# Tuning a minibinder against mouse single-stranded DNA cytosine deaminase

Target deaminase: MDSLLMKQKKFLYHFKNVRWAKGRHETYLCYVVKRRDSATSCSLDFGHLRNKSGCHVELLFLRYISDWDLDPGRCYRVTWFTSWSPCYDCARHVAEFLRWNPNLSLRIFTARLYFCEDRKAEPEGLRRLHRAGVQIGIMTFKDYFYCWNTFVENRERTFKAWEGLHENSVRLTRQLRRILLPLYEVDDLRDAFRMLGF

Starting binder, 63 residues: SERLRQLYQELVRLARSFLAQVDDIEREAQQSGDFPRGERRLAAVAARSKRQMRAVLEEMARQ

The binder lays two helices across the target. The site includes loops bearing Arg19, Trp20, Trp84 and Phe115, a charged helical stretch from Arg171 to Asp188, and a hydrophobic tail from Leu189 to Phe198. All structures and binding effects here are computed, not measured.

Each mutant is built on the parent, the best binder so far, and compared with it. The parent changes only when a mutant outranks it.

## Along the binder's first helix and around the turn

We begin with Y8F+Q30F. Binder Tyr8 rests on target Leu189, while Gln30 touches target Trp84 and hydrogen-bonds to the Ala21 backbone. Carrying both mutations, the modelled complex appears far less stable than the parent's. No reliable binding geometry emerges, so neither mutation can be singled out.

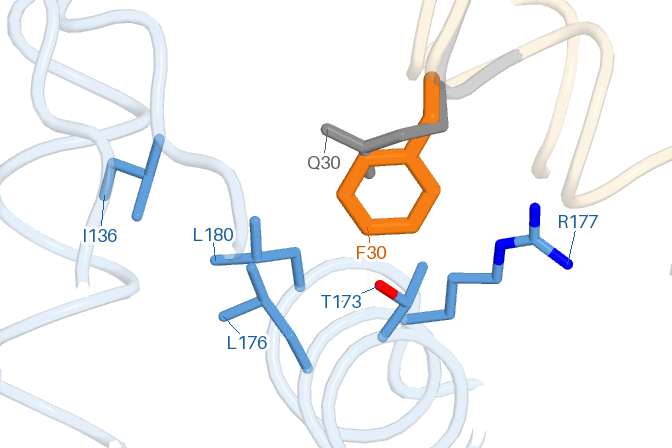
Q30F, with the old binder overlaid on the new pose, shows the old side chain in gray, the new in orange, and target residues including Ile136, Leu176 and Leu180 in blue. These views use one predicted model apiece and draw its polar contacts as dashes; a bond that most other predictions lack is treated as absent in the text.

In D23R+F35D, binder Asp23 starts out bonded to target Gln175 and Arg178, and Phe35 lies against target Trp20 and Lys22. This mutant's predicted hold is much weaker. Binder Arg23 pairs with target Glu122 but sits near Arg178, while Asp35 keeps both neighbors. Trading a salt bridge for repulsion plausibly hurts.

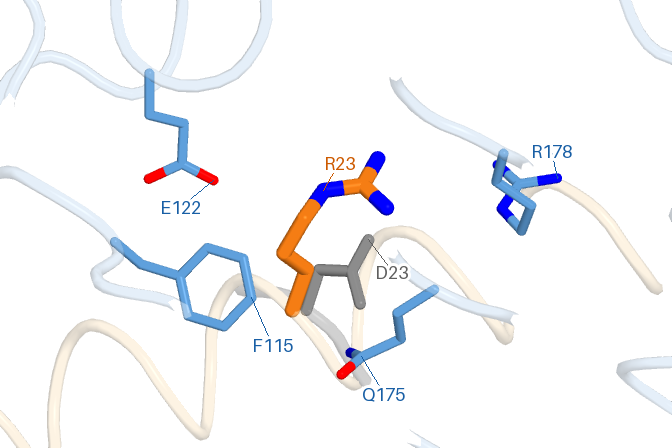
D23R is shown with target Phe115, Glu122, Gln175 and Arg178.

L19N replaces a leucine lying across target Arg178, Asp188, Asp191 and Ala192. Predicted binding is roughly preserved, and the parent stays. The asparagine packs only against Arg178 but hydrogen-bonds to the Asp188 backbone, which may offset the lost packing.

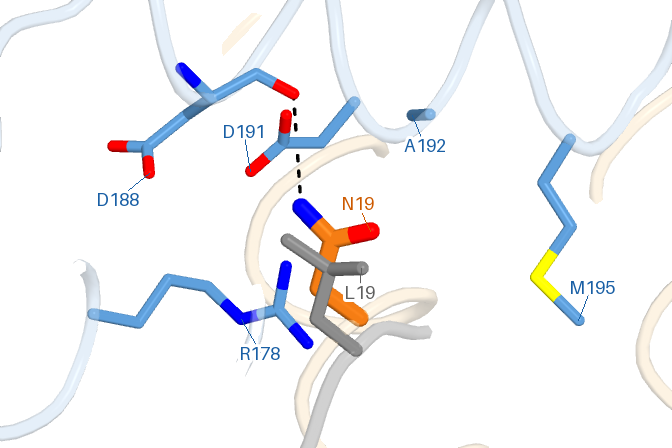
L19N is shown with target Arg178, Asp188, Asp191 and Ala192.

L19F+F35D changes that same leucine and the phenylalanine beside target Trp20 and Lys22. With both mutations, the binder is expected to bind slightly better, and it becomes the parent. Binder Phe19 keeps the leucine's partners and adds target Met195, while Asp35 touches only Trp20. The ring's longer reach may help, though its effect is not isolated.

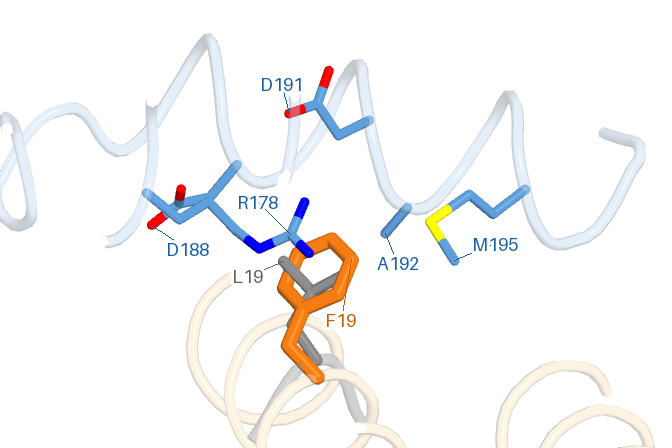
L19F is shown with target Arg178, Asp188, Ala192 and Met195.

Q9H alters a glutamine that only grazes target Glu185. The prediction classes this mutant as affinity-enhancing, and it is carried forward. The histidine is just as peripheral, although binder Tyr8 now leans on Glu185. The contacts do not clearly explain the gain.

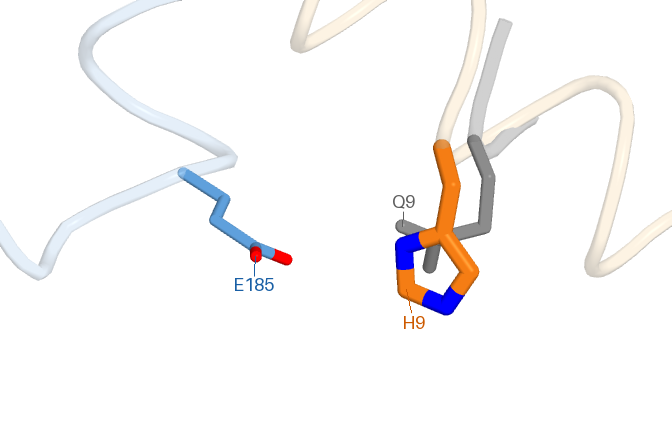
Q9H is shown beside target Glu185.

## From target Arg19 to Glu185

E26S removes a glutamate that forms salt bridges with target Arg19 and Arg171 and touches Trp20. In its presence, computed binding appears greatly diminished. The binder has no dependable placement, probably because short, neutral serine cannot bridge the arginines.

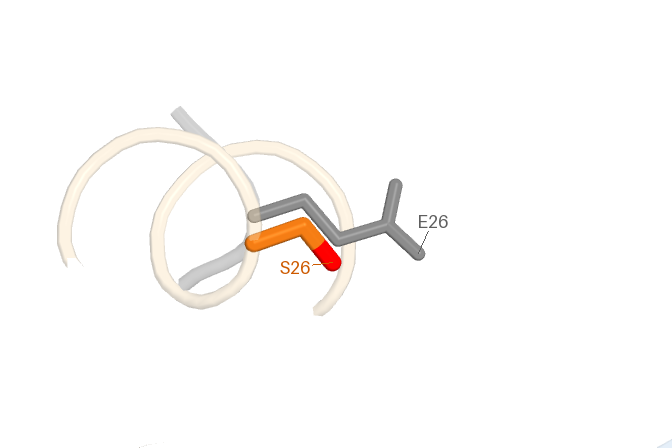
E26S is shown with the old binder overlaid on the new pose and no target residue close enough to draw.

V22W enlarges a valine that just brushes target Arg19. With tryptophan here, the modelled complex appears less stable. The ring reaches target Met195, but binder Tyr8, Val12 and Arg16 each lose a contact, suggesting that its bulk shifts the helix.

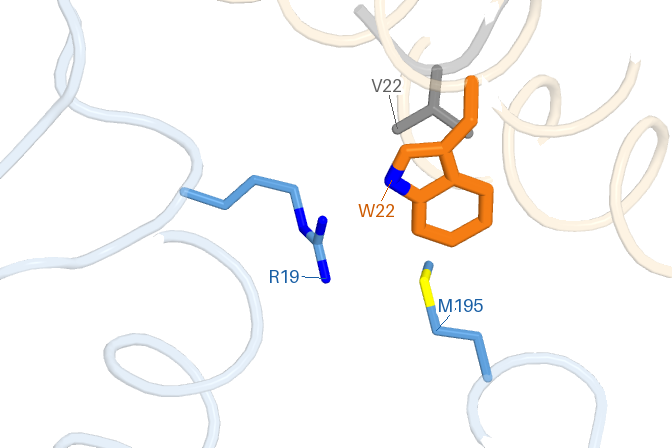
V22W is shown with target Arg19 and Met195.

V12I adds one carbon to a valine seated on target Glu185 and Leu189. The mutant's predicted grip is weaker than the parent's. Isoleucine keeps both partners, yet contacts with target Gly197 and Phe198 are lost elsewhere. There may be little spare room here.

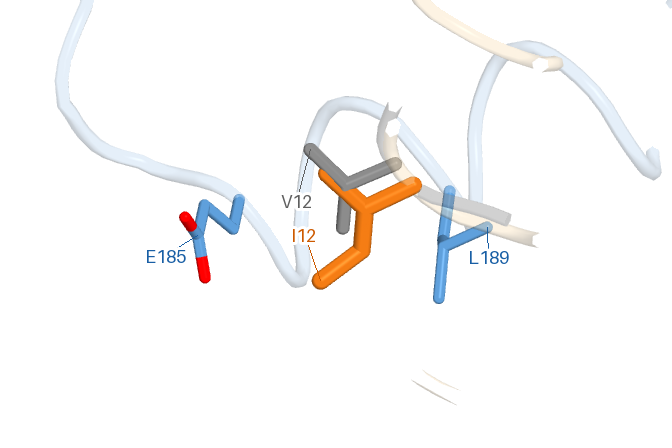
V12I is shown with target Glu185 and Leu189.

Y8N+D35M replaces binder Tyr8, which covers target Glu185 and Leu189, and binder Asp35, next to target Trp20. Predicted binding is severely impaired. The arrangement is too uncertain to read contacts from, though losing the tyrosine ring is a possible cause.

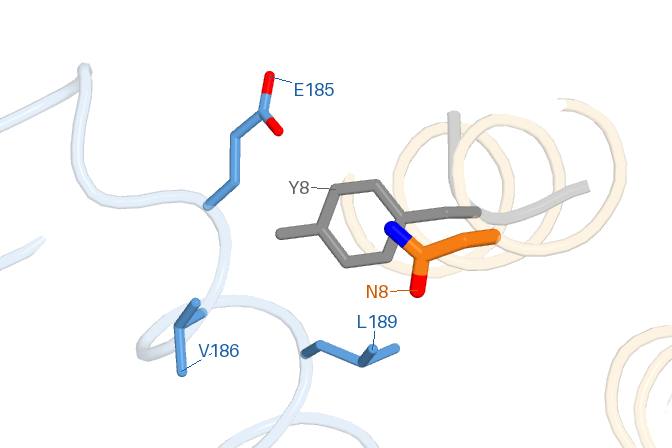
Y8N is shown with target Glu185, Val186 and Leu189.

## The loops around target Trp20 and Trp84

F19L+Q30N reverts binder Phe19, whose partners run from target Arg178 to Met195, and shortens Gln30, which touches target Trp84 and bonds to the Phe115 backbone. This mutant is expected to bind far worse. The Met195 contact and the backbone bond disappear, as does binder Glu26's salt bridge to target Arg19. Since position 19 earlier tolerates leucine and asparagine, Q30N seems the likelier cause.

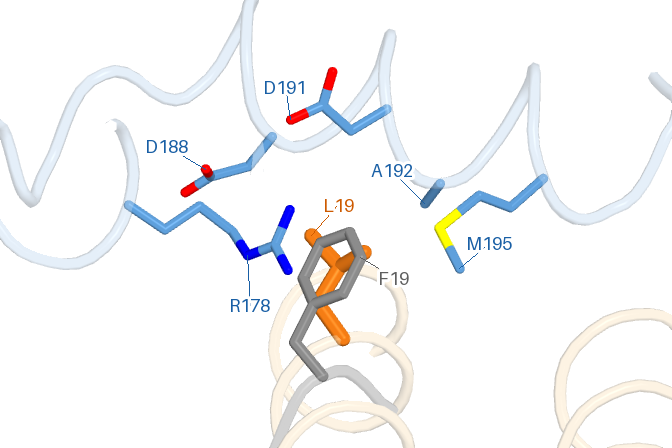
F19L is shown with target Arg178, Asp188, Ala192 and Met195.

A20S+Q30F changes that same glutamine along with binder Ala20, which has no lasting target contact. The mutant is predicted to be affinity-enhancing and becomes the parent. Binder Phe30 nestles among target Ala21, Arg24, His25, Trp84 and Phe115, and the binder's Gly33 backbone bonds to target Lys22. Binder Ser20 finds no steady partner, so the ring's fit in this aromatic pocket probably matters more. That casts suspicion on Y8F in the earlier Y8F+Q30F, although the parents differ.

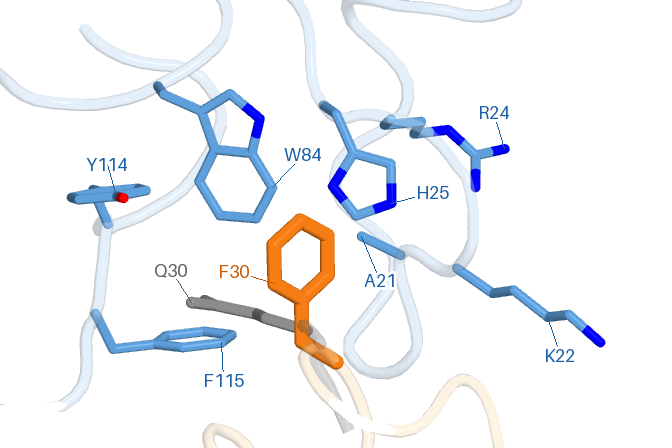
Q30F is shown with target Ala21, Arg24, His25, Trp84 and Phe115.

A29I+L42D alters two binder residues touching target Trp20, with Leu42 also meeting target Arg19. In their presence, computed binding appears sharply reduced, with no trustworthy pose. Isoleucine may crowd the tryptophan, while aspartate puts charge where there was hydrophobic packing.

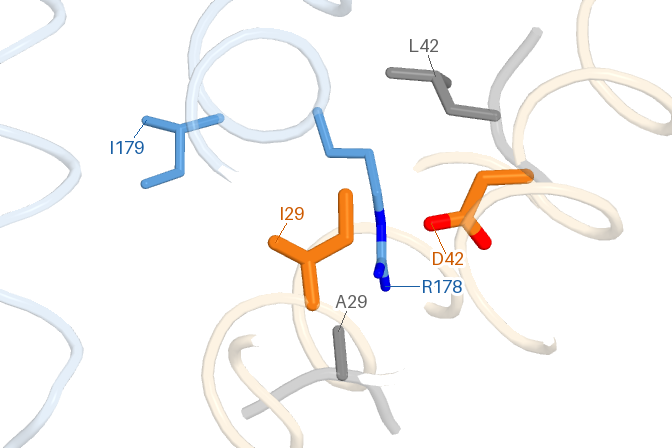
A29I+L42D is shown near target Arg178 and Ile179, with the old binder overlaid on the new pose.

F30K replaces the ring lodged among target His25, Trp84 and Phe115. Carrying lysine, the modelled complex appears far less stable, and its geometry is unresolved. A flexible, charged chain presumably suits a pocket of rings and an arginine poorly.

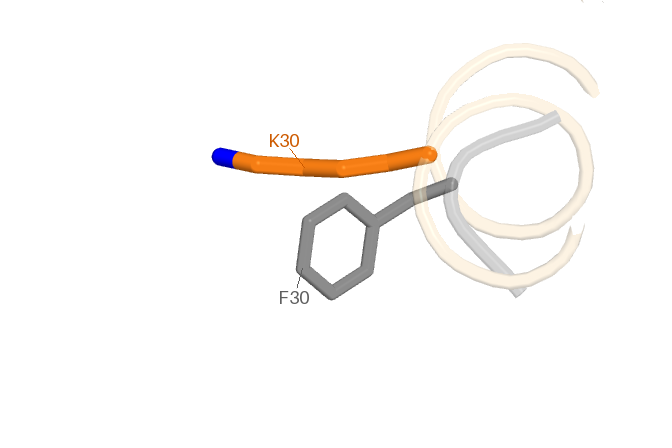
F30K is shown with the old binder overlaid on the new pose and no target residue within drawing range.

## Target Asp188 and the hydrophobic tail

A15I+D35E enlarges binder Ala15, which skims target Asp188, Leu189 and Ala192, and binder Asp35, beside target Trp20 and Lys22. The predicted association is much weaker. The isoleucine packs against the alanine's neighbors and the glutamate adds a bond to the Lys22 backbone, but binder Tyr8 and Val12 both leave target Leu189. Isoleucine may act as a wedge, gaining contacts at the expense of others.

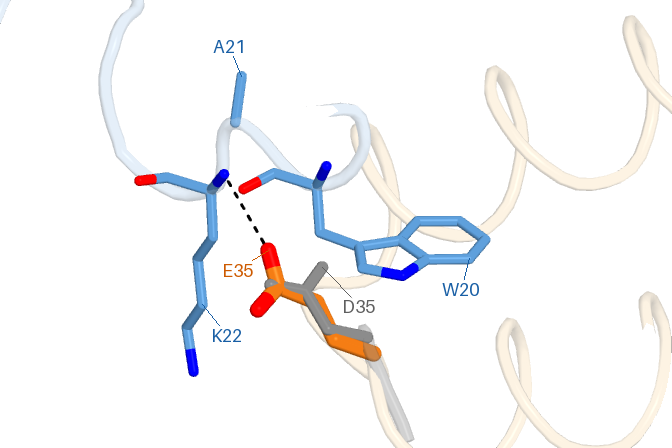
D35E is shown with target Trp20, Ala21 and Lys22.

R16I removes an arginine that pairs with target Asp188 and hydrogen-bonds to the Pro182 backbone. Computed binding is heavily impaired, and the binder cannot be placed with confidence. The likely reason is that isoleucine can make neither polar interaction.

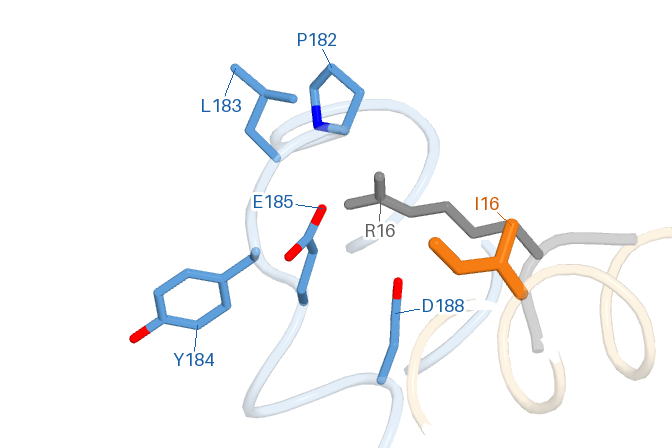
R16I is shown with target Pro182, Glu185 and Asp188.

K50L replaces a lysine that lies along target Leu196 and Phe198 and bonds to the backbones of Leu196 and Gly197. With leucine, the binder is expected to bind far worse. Only the Phe198 contact survives at this position, suggesting that even a greasy tail has backbone carbonyls needing a donor.

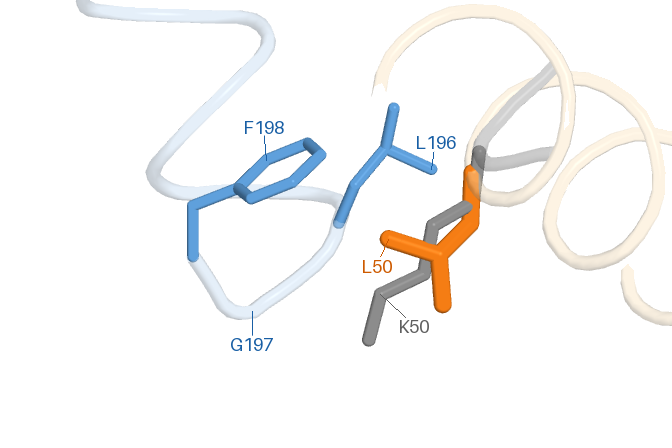
K50L is shown with target Leu196, Gly197 and Phe198.

Y8K+M53W changes binder Tyr8, now hydrogen-bonded to target Glu185 and resting on Leu189, and binder Met53, against target Phe193 and Phe198. The prediction classes this mutant as strongly affinity-reducing, with no clear binding mode. Losing the tyrosine, crowding the phenylalanines, or both could be responsible.

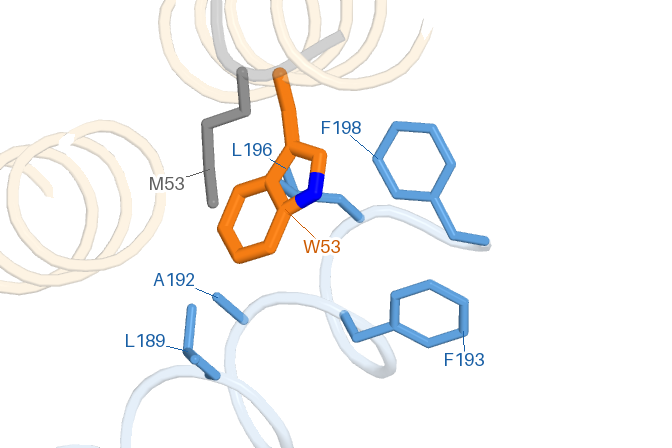
M53W is shown with target Leu189, Phe193, Leu196 and Phe198.

## The whole interface

The best design carries Q9H+L19F+A20S+Q30F+F35D and is predicted to bind far better than the start, through a confidently modelled interface.

Its sequence: SERLRQLYHELVRLARSFFSQVDDIEREAFQSGDDPRGERRLAAVAARSKRQMRAVLEEMARQ

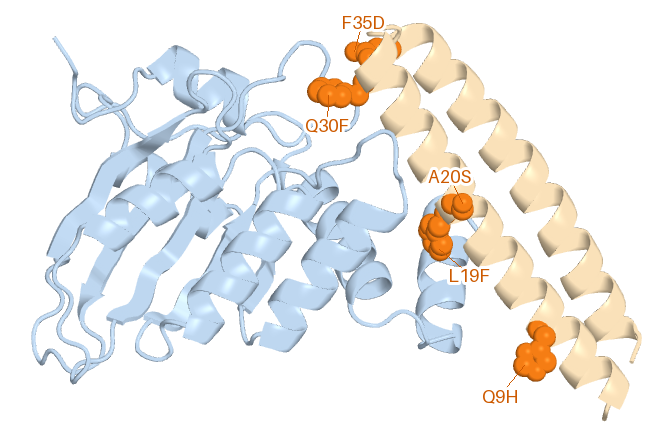
The final complex shows the target in pale blue and the binder in pale orange, with side chains that differ from the start as orange spheres.

At the target's loops, the predictions favor an aromatic ring at binder position 30, facing Trp84 and Phe115, and a glutamate at 26 to bridge target Arg19 and Arg171. Farther along, they favor binder Arg16 and Lys50, whose long side chains donate hydrogen bonds to the target backbone. Binder His9 is also preferred, for unclear reasons.

Evidence from paired mutations is less direct. It supports keeping binder Tyr8, an acidic Asp23, small Ala15 and Ala29, and hydrophobic Leu42 and Met53. Position 19 is more tolerant, with a slight predicted advantage for Phe19 together with Asp35.

The predictions disfavor extra bulk at binder positions 12 and 22, probably positive charge beside target Arg178, and hydrophobic replacements for the polar anchors at 16 and 50.